An aspartate on an acidic helix sat at the center of the site on this ASCH domain-containing protein from Veillonella, meeting arginines from the VL domain of an antibody Fv and hydrophobic side chains from its VH. Every structure and binding judgment here came from computation, not experiment.

The target sequence was: MRALALWPIYATAVAVGDKKIEYRTWKTPYRGDILICATAKNQGKDLPRSMAICIVELYDIKPNKREAGLYDWHLRNVRLIEPFETKCKLNLYNLDCEPKIVDIHDADDIADYWESLGIIDLSDYREE

The starting Fv was: VH: EVQLQQSGPELVKPGASVKVSCKASGYTFTSYLMYWVKQSHGKSLEWIGYIQPGNGGTSYNQKFKGKATLTVDKSSSTAFMHLNSLTSEDSAVYYCARWEVKNGKLFYYWGQGTSVTVSS VL: DIVLTQSPASLAVSLGQRATISCKASQSLPPRQLKRFNWYQQKPGQPPKLLIYAASNLQSAIPARFSGSGSGTDFTLNIHPVQEEDAATYYCQQRVNGRWTFGGGTKLEIK

This is the structural model for those sequences.
Amino acid sequence: MRALALWPIYATAVAVGDKKIEYRTWKTPYRGDILICATAKNQGKDLPRSMAICIVELYDIKPNKREAGLYDWHLRNVRLIEPFETKCKLNLYNLDCEPKIVDIHDADDIADYWESLGIIDLSDYREE
Amino acid sequence: EVQLQQSGPELVKPGASVKVSCKASGYTFTSYLMYWVKQSHGKSLEWIGYIQPGNGGTSYNQKFKGKATLTVDKSSSTAFMHLNSLTSEDSAVYYCARWEVKNGKLFYYWGQGTSVTVSS
Amino acid sequence: DIVLTQSPASLAVSLGQRATISCKASQSLPPRQLKRFNWYQQKPGQPPKLLIYAASNLQSAIPARFSGSGSGTDFTLNIHPVQEEDAATYYCQQRVNGRWTFGGGTKLEIK
């Protein structure tokens, strides 16, 4: 399966349906499903890290209208998966996996699901 | 079909240790946190801690640090809670539990409970 | 940590009447935390049973005579009409940052 690494905040934004365009300085003829992997970057305890978390369809790539050399990767049909640990690689790469789809779409339900697995830790209101 | 089957009642002396087990079935044991909860007679429920069975990671209520130790055996899909240096204050029913979100709804699964009696 | 204070500690209600159980949080719960506020029923010798989730949502297979309401610091469980099988202890619960905080419980007896 084709995979793409994103920082945890962007990978989460894809998973909850908020991020529909990924920006890259390169393009590919590939169209179809890509596995979204959150990198190891620490952006807080409420975000998955070092994990594959969803599948999304790459359906189009267009040159960015504002920056030469930048490309808009258009994404749709987000499907949450049972997350699994993986080491992220650069660019679009192949990962041998058979992800299992999870029928959860609401952002708060996704957060509860990840918390129930122990992959995120939701902070309480104002600890300091 | 999620089931959490706990070990039987324990009658123990002060100063001894006890190990309570919780055998899981009907789901992927390594994927979900396992919680442990204490309920003393006539009192409310207290969260003890949880363990992630896939990696062994734990989190404890500060009140139970040093008292309780949570472990798992992946091959038998069994979680364990070890209580040390028992006193009468440790006499309680202990539960293992897990939860999940499925189809936008919350589901909680509890073991049947394990009674621990510390007699002086 | 959030403390949940239930009142009354016990009550006796005649068959067919209304039982009202209160739970007060030590800090106001913002909307995201309301989703993680629950009510449980527990009968002797049994584990807790989820009645209400997200403060007001009725769990599957729970009769409509159970209802939950509230926001901020003040939450209420209502049982109307009370039936004999409702004799139990009721707990409010908040799930916060992987932690579970429970109220002290309210024992309901049927006269």

Numbering ran sequentially along each chain, and residues without a VH or VL label belong to the target. Each step altered the template, meaning the best design so far.

The first swap, VL R32F, replaced a CDR-L1 arginine that only grazed D108 and L122. The modelled interaction got much weaker, and the Fv could not be placed reliably. Positive charge near this acidic surface may have mattered more than the sparse contacts suggested.

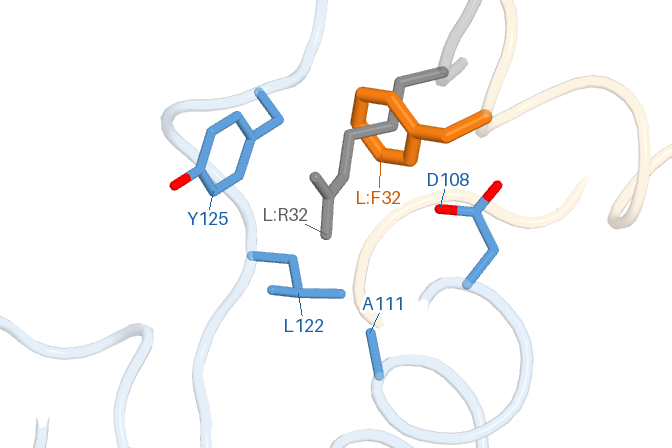
VL R32F is shown near D108, L122 and Y125, with the old side chain gray, the new one orange and target residues blue. Each close-up shows one of several predicted models, with close polar atoms joined by dashes; the discussion ignores those that don't recur across predictions.

VH L33I changed a CDR-H1 leucine that lay against G118 and shared a backbone-to-backbone hydrogen bond with S116. The calculation strongly disfavored it, and no dependable complex emerged. Isoleucine branches closer to the main chain and may have disturbed that close approach.

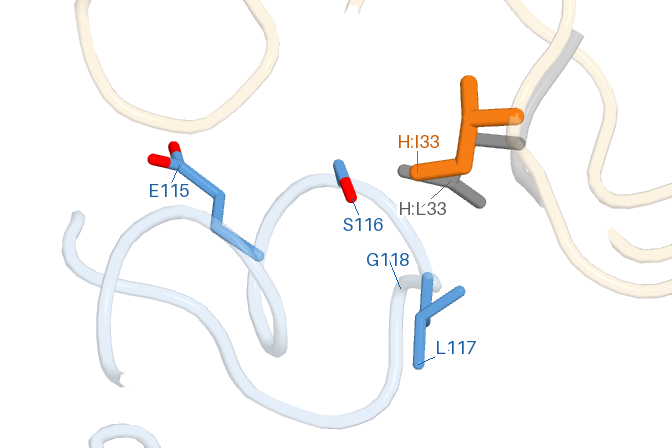
VH L33I is shown beside S116, L117 and G118.

In CDR-H3, VH L106I altered a residue in marginal contact with D112. This swap was predicted to strengthen binding and entered the template. The isoleucine stayed just as peripheral, so the contacts did not explain the gain.

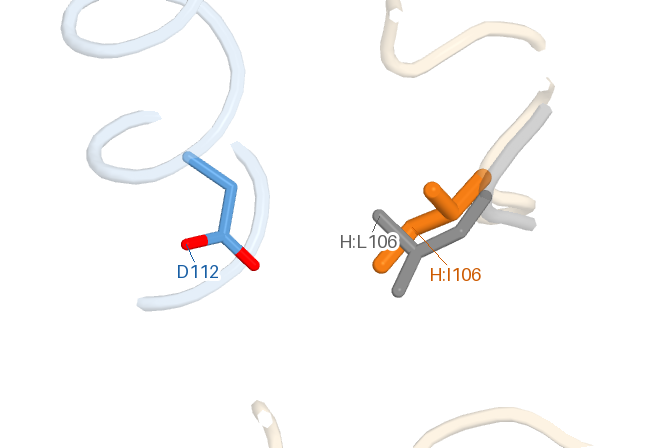
VH L106I is shown with D112.

The next step paired VH G104S with VL K35R. The glycine had scarcely reached D109, while the lysine, in this template, formed salt bridges with D106 and D108 and rested on the latter. The pair was computed to be favorable, and both swaps were kept.

VH S104 hydrogen-bonded to D109, and VL R35 bridged D109 and D112 while still lying against D108. Nearby, VL R36 gained a salt bridge with E115, and VH V101 traded contact with Y113 for D109. A new hydroxyl and a broader cationic group plausibly suited the clustered carboxylates, though neither swap could be credited alone.

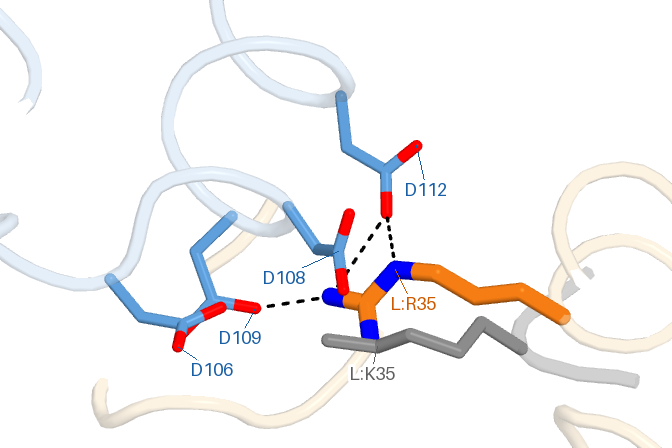
VL K35R is shown among D106, D108, D109 and D112.

VL N97S shortened a CDR-L3 asparagine that lay along L122 and S123 and hydrogen-bonded to their backbone. Predicted binding was essentially unchanged, so the template stood. The serine kept contact with S123 and a bond to the L122 backbone, and added hydrogen bonds to D121 and, through its own backbone, E115. VH V101 also reached I104. One polar network apparently substituted for another.

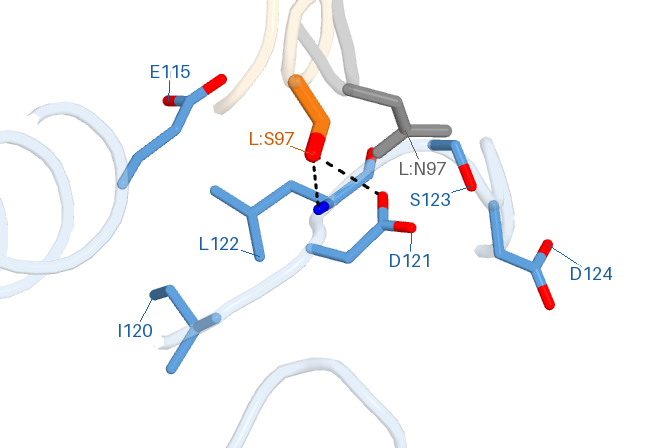
VL N97S is shown with E115, D121, L122 and S123.

VL R95N replaced a CDR-L3 arginine salt-bridged to D112 and E115. The calculation was indifferent, and the swap was not adopted. The asparagine made no consistent target contact, suggesting that these bridges were dispensable, perhaps because VL R35 and VL R36 already engaged the same carboxylates.

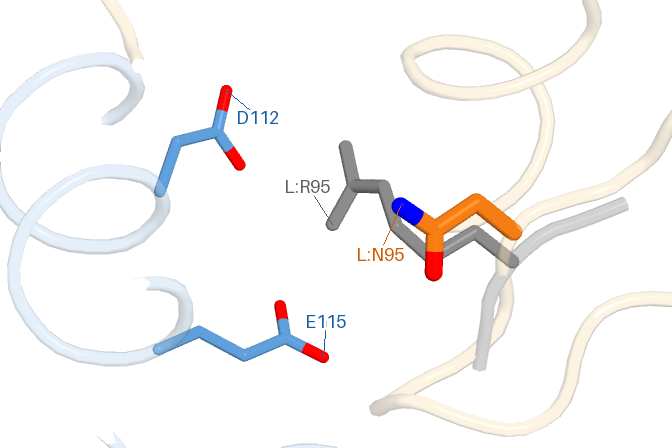
VL R95N is shown opposite D112 and E115.

VH Y32F removed the hydroxyl from a CDR-H1 ring resting on S116 and L117. Expected affinity stayed about level, and the template kept tyrosine. Phenylalanine made the same contacts, so the ring probably did the useful work.

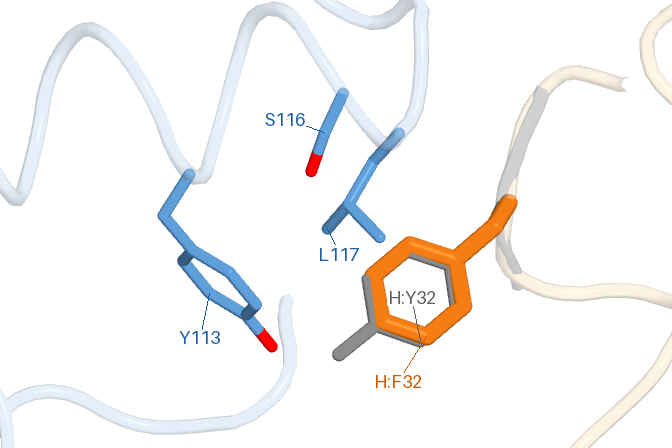
VH Y32F is shown beside Y113, S116 and L117.

VH V101K put lysine in place of a CDR-H3 valine nestled against D109 and D112. It was predicted to weaken binding sharply, and the model found no trustworthy arrangement of the complex. Despite its acidic neighbors, this position seemed to need compact packing; a long, charged chain may have been hard to fit and costly to bury.

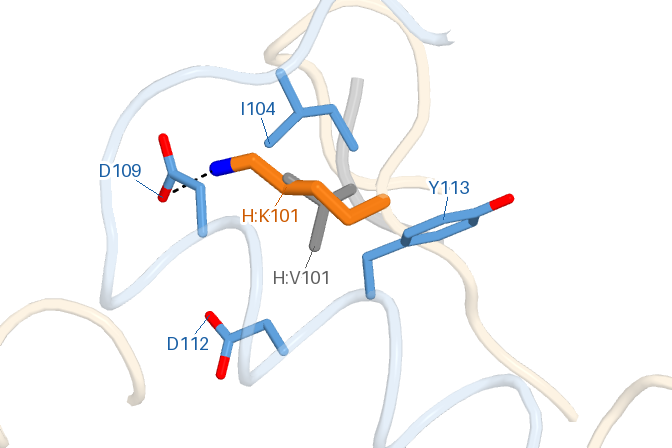
VH V101K is shown with I104, D109, D112 and Y113.

VH S31L enlarged a CDR-H1 serine that only brushed L117. The modelled interaction got stronger, and the leucine was carried forward. It lay against E82 and L117, while VH V101 regained Y113. The added nonpolar surface likely covered a patch that serine had left exposed.

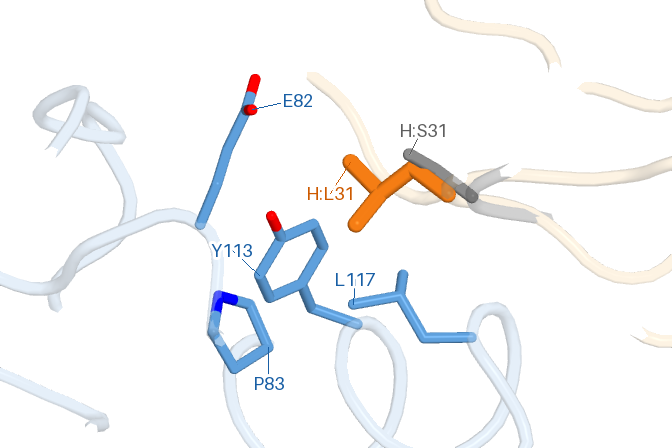
VH S31L is shown near E82, P83, Y113 and L117.

VL R35Y and VL G98L came together. The arginine had touched D108 and bridged D109 and D112, while the CDR-L3 glycine just skimmed E115. The combination was computed to be highly unfavorable. Tyrosine rested on D112 without the salt bridges, and leucine met E115. Lost charge pairing was a plausible cause, but so was added bulk in place of glycine.

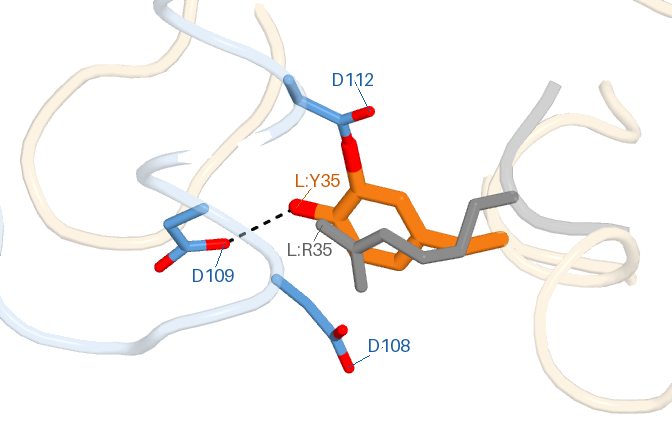
VL R35Y is shown with D108, D109 and D112.

VL R95G removed the whole side chain from that arginine's position opposite D112 and E115, its salt-bridge partners. Modelled binding held roughly steady, leaving the template as it was. Glycine hardly reached E115, while VL R36 settled against D112. As with asparagine, neighboring arginines appeared to cover the loss.

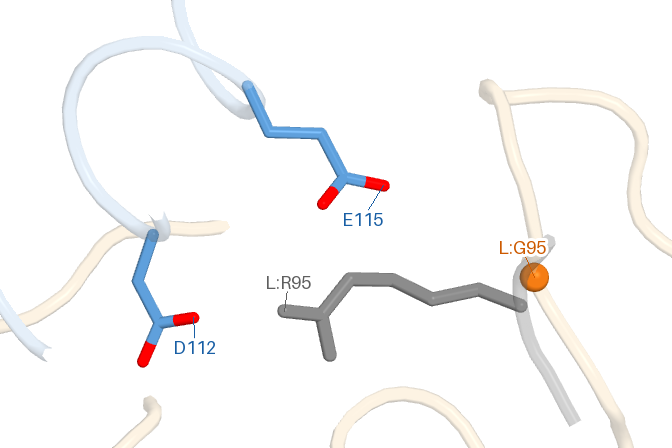
VL R95G is shown near D112 and E115.

Another step combined VH L31I, at the leucine touching E82 and L117, with VL R35Y, at the arginine engaging D108, D109 and D112. Together they were expected to reduce affinity greatly, and no reliable binding geometry remained. Both steps containing VL R35Y had fared badly, which cast suspicion on it, but it was never tested alone, and the effect of VH L31I stayed unresolved.

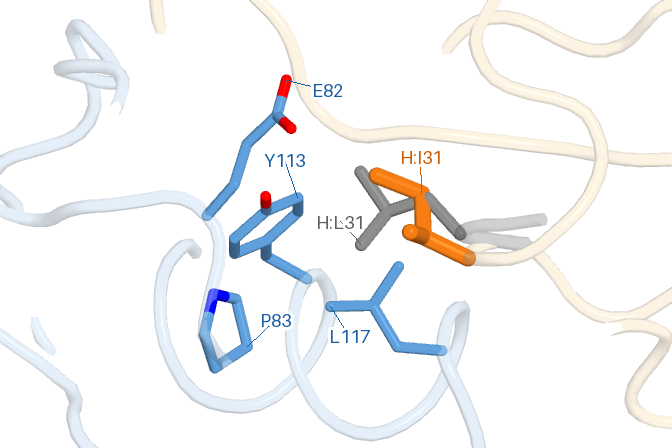
VH L31I is shown with E82, P83, Y113 and L117.

VH L33Q was coupled with VH W99Y. The leucine had bonded to the S116 backbone and contacted L117 and G118, and the CDR-H3 tryptophan had covered D112, E115 and S116. This step was heavily disfavored by the calculation. Glutamine retained the backbone bond and G118 but lost L117. Tyrosine stayed on S116 and hydrogen-bonded to its backbone and to E115, but gave up packing against D112 and E115. The new polar bonds apparently could not repay the lost surface, although either swap might have dominated.

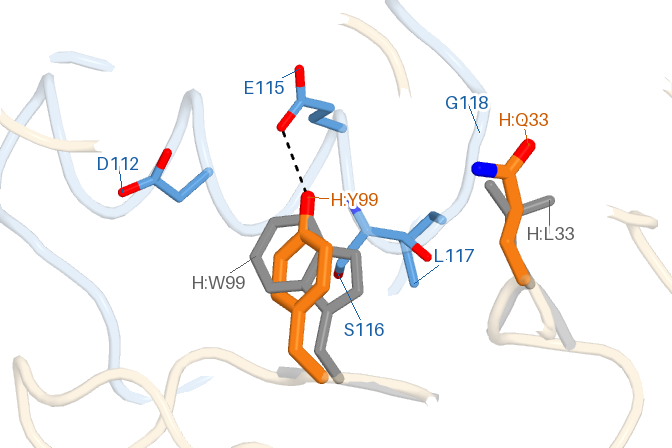
VH L33Q and VH W99Y are shown with D112, E115, S116, L117 and G118.

VH L31W brought a large aromatic group to the position where leucine met E82 and L117. Predicted binding became far weaker. Tryptophan touched the same residues, so the contacts offered no explanation; the rigid indole may simply have fitted less well.

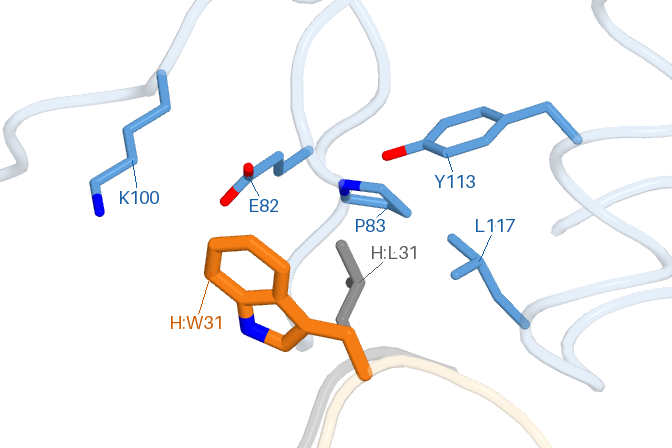
VH L31W is shown among E82, P83, K100, Y113 and L117.

VL R36K exchanged a CDR-L1 arginine that bridged D112 and E115. The swap was computed to be about neutral and was not retained. Lysine kept only the E115 bridge, while VL R32 formed one with D124, possibly offsetting the loss.

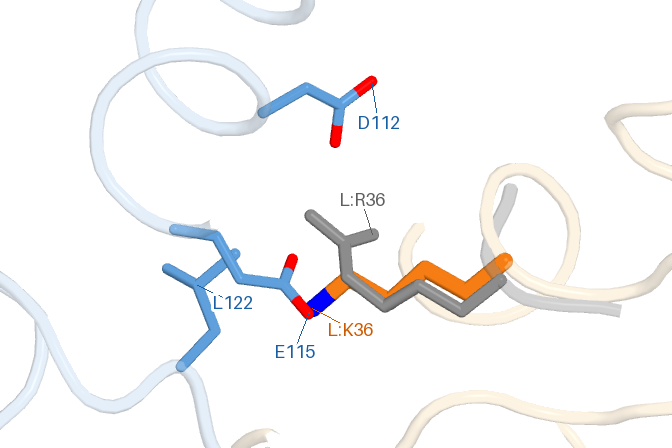
VL R36K is shown with D112, E115 and L122.

The best design overall was the template carrying VH S31L, VH G104S, VH L106I and VL K35R. Its interface was modelled with confidence, and the calculation favored it over the start by a wide margin.

Its sequence was: VH: EVQLQQSGPELVKPGASVKVSCKASGYTFTLYLMYWVKQSHGKSLEWIGYIQPGNGGTSYNQKFKGKATLTVDKSSSTAFMHLNSLTSEDSAVYYCARWEVKNSKIFYYWGQGTSVTVSS VL: DIVLTQSPASLAVSLGQRATISCKASQSLPPRQLRRFNWYQQKPGQPPKLLIYAASNLQSAIPARFSGSGSGTDFTLNIHPVQEEDAATYYCQQRVNGRWTFGGGTKLEIK

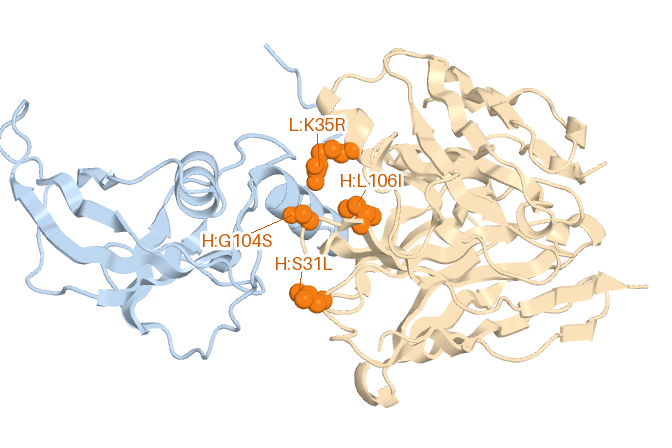
The whole final complex is shown with the target pale blue, the Fv pale orange and side chains that differ from the start as orange spheres.

Overall, the predictions favored a binder that met the acidic helix with both charge and close packing. Around D108, D109, D112 and E115, that meant VL R35 together with the hydrogen bond from VH S104, a positive side chain at VL 36, where lysine served about as well as arginine, and arginine over phenylalanine at VL 32. The favored packing came from the broad ring of VH W99, a compact VH V101, and VH L31, an aromatic VH 32 and VH L33 gathered around S116 and L117, with the backbone bond to S116 intact. Isoleucine was preferred at VH 106 for unclear reasons, while VL 95 and VL 97 tolerated smaller residues.

The predictions argued against lysine at VH 101, isoleucine's branching at VH 33 and tryptophan's bulk at VH 31. They also disfavored the combinations that removed the charge at VL 35 or made VH 33 and VH 99 more polar.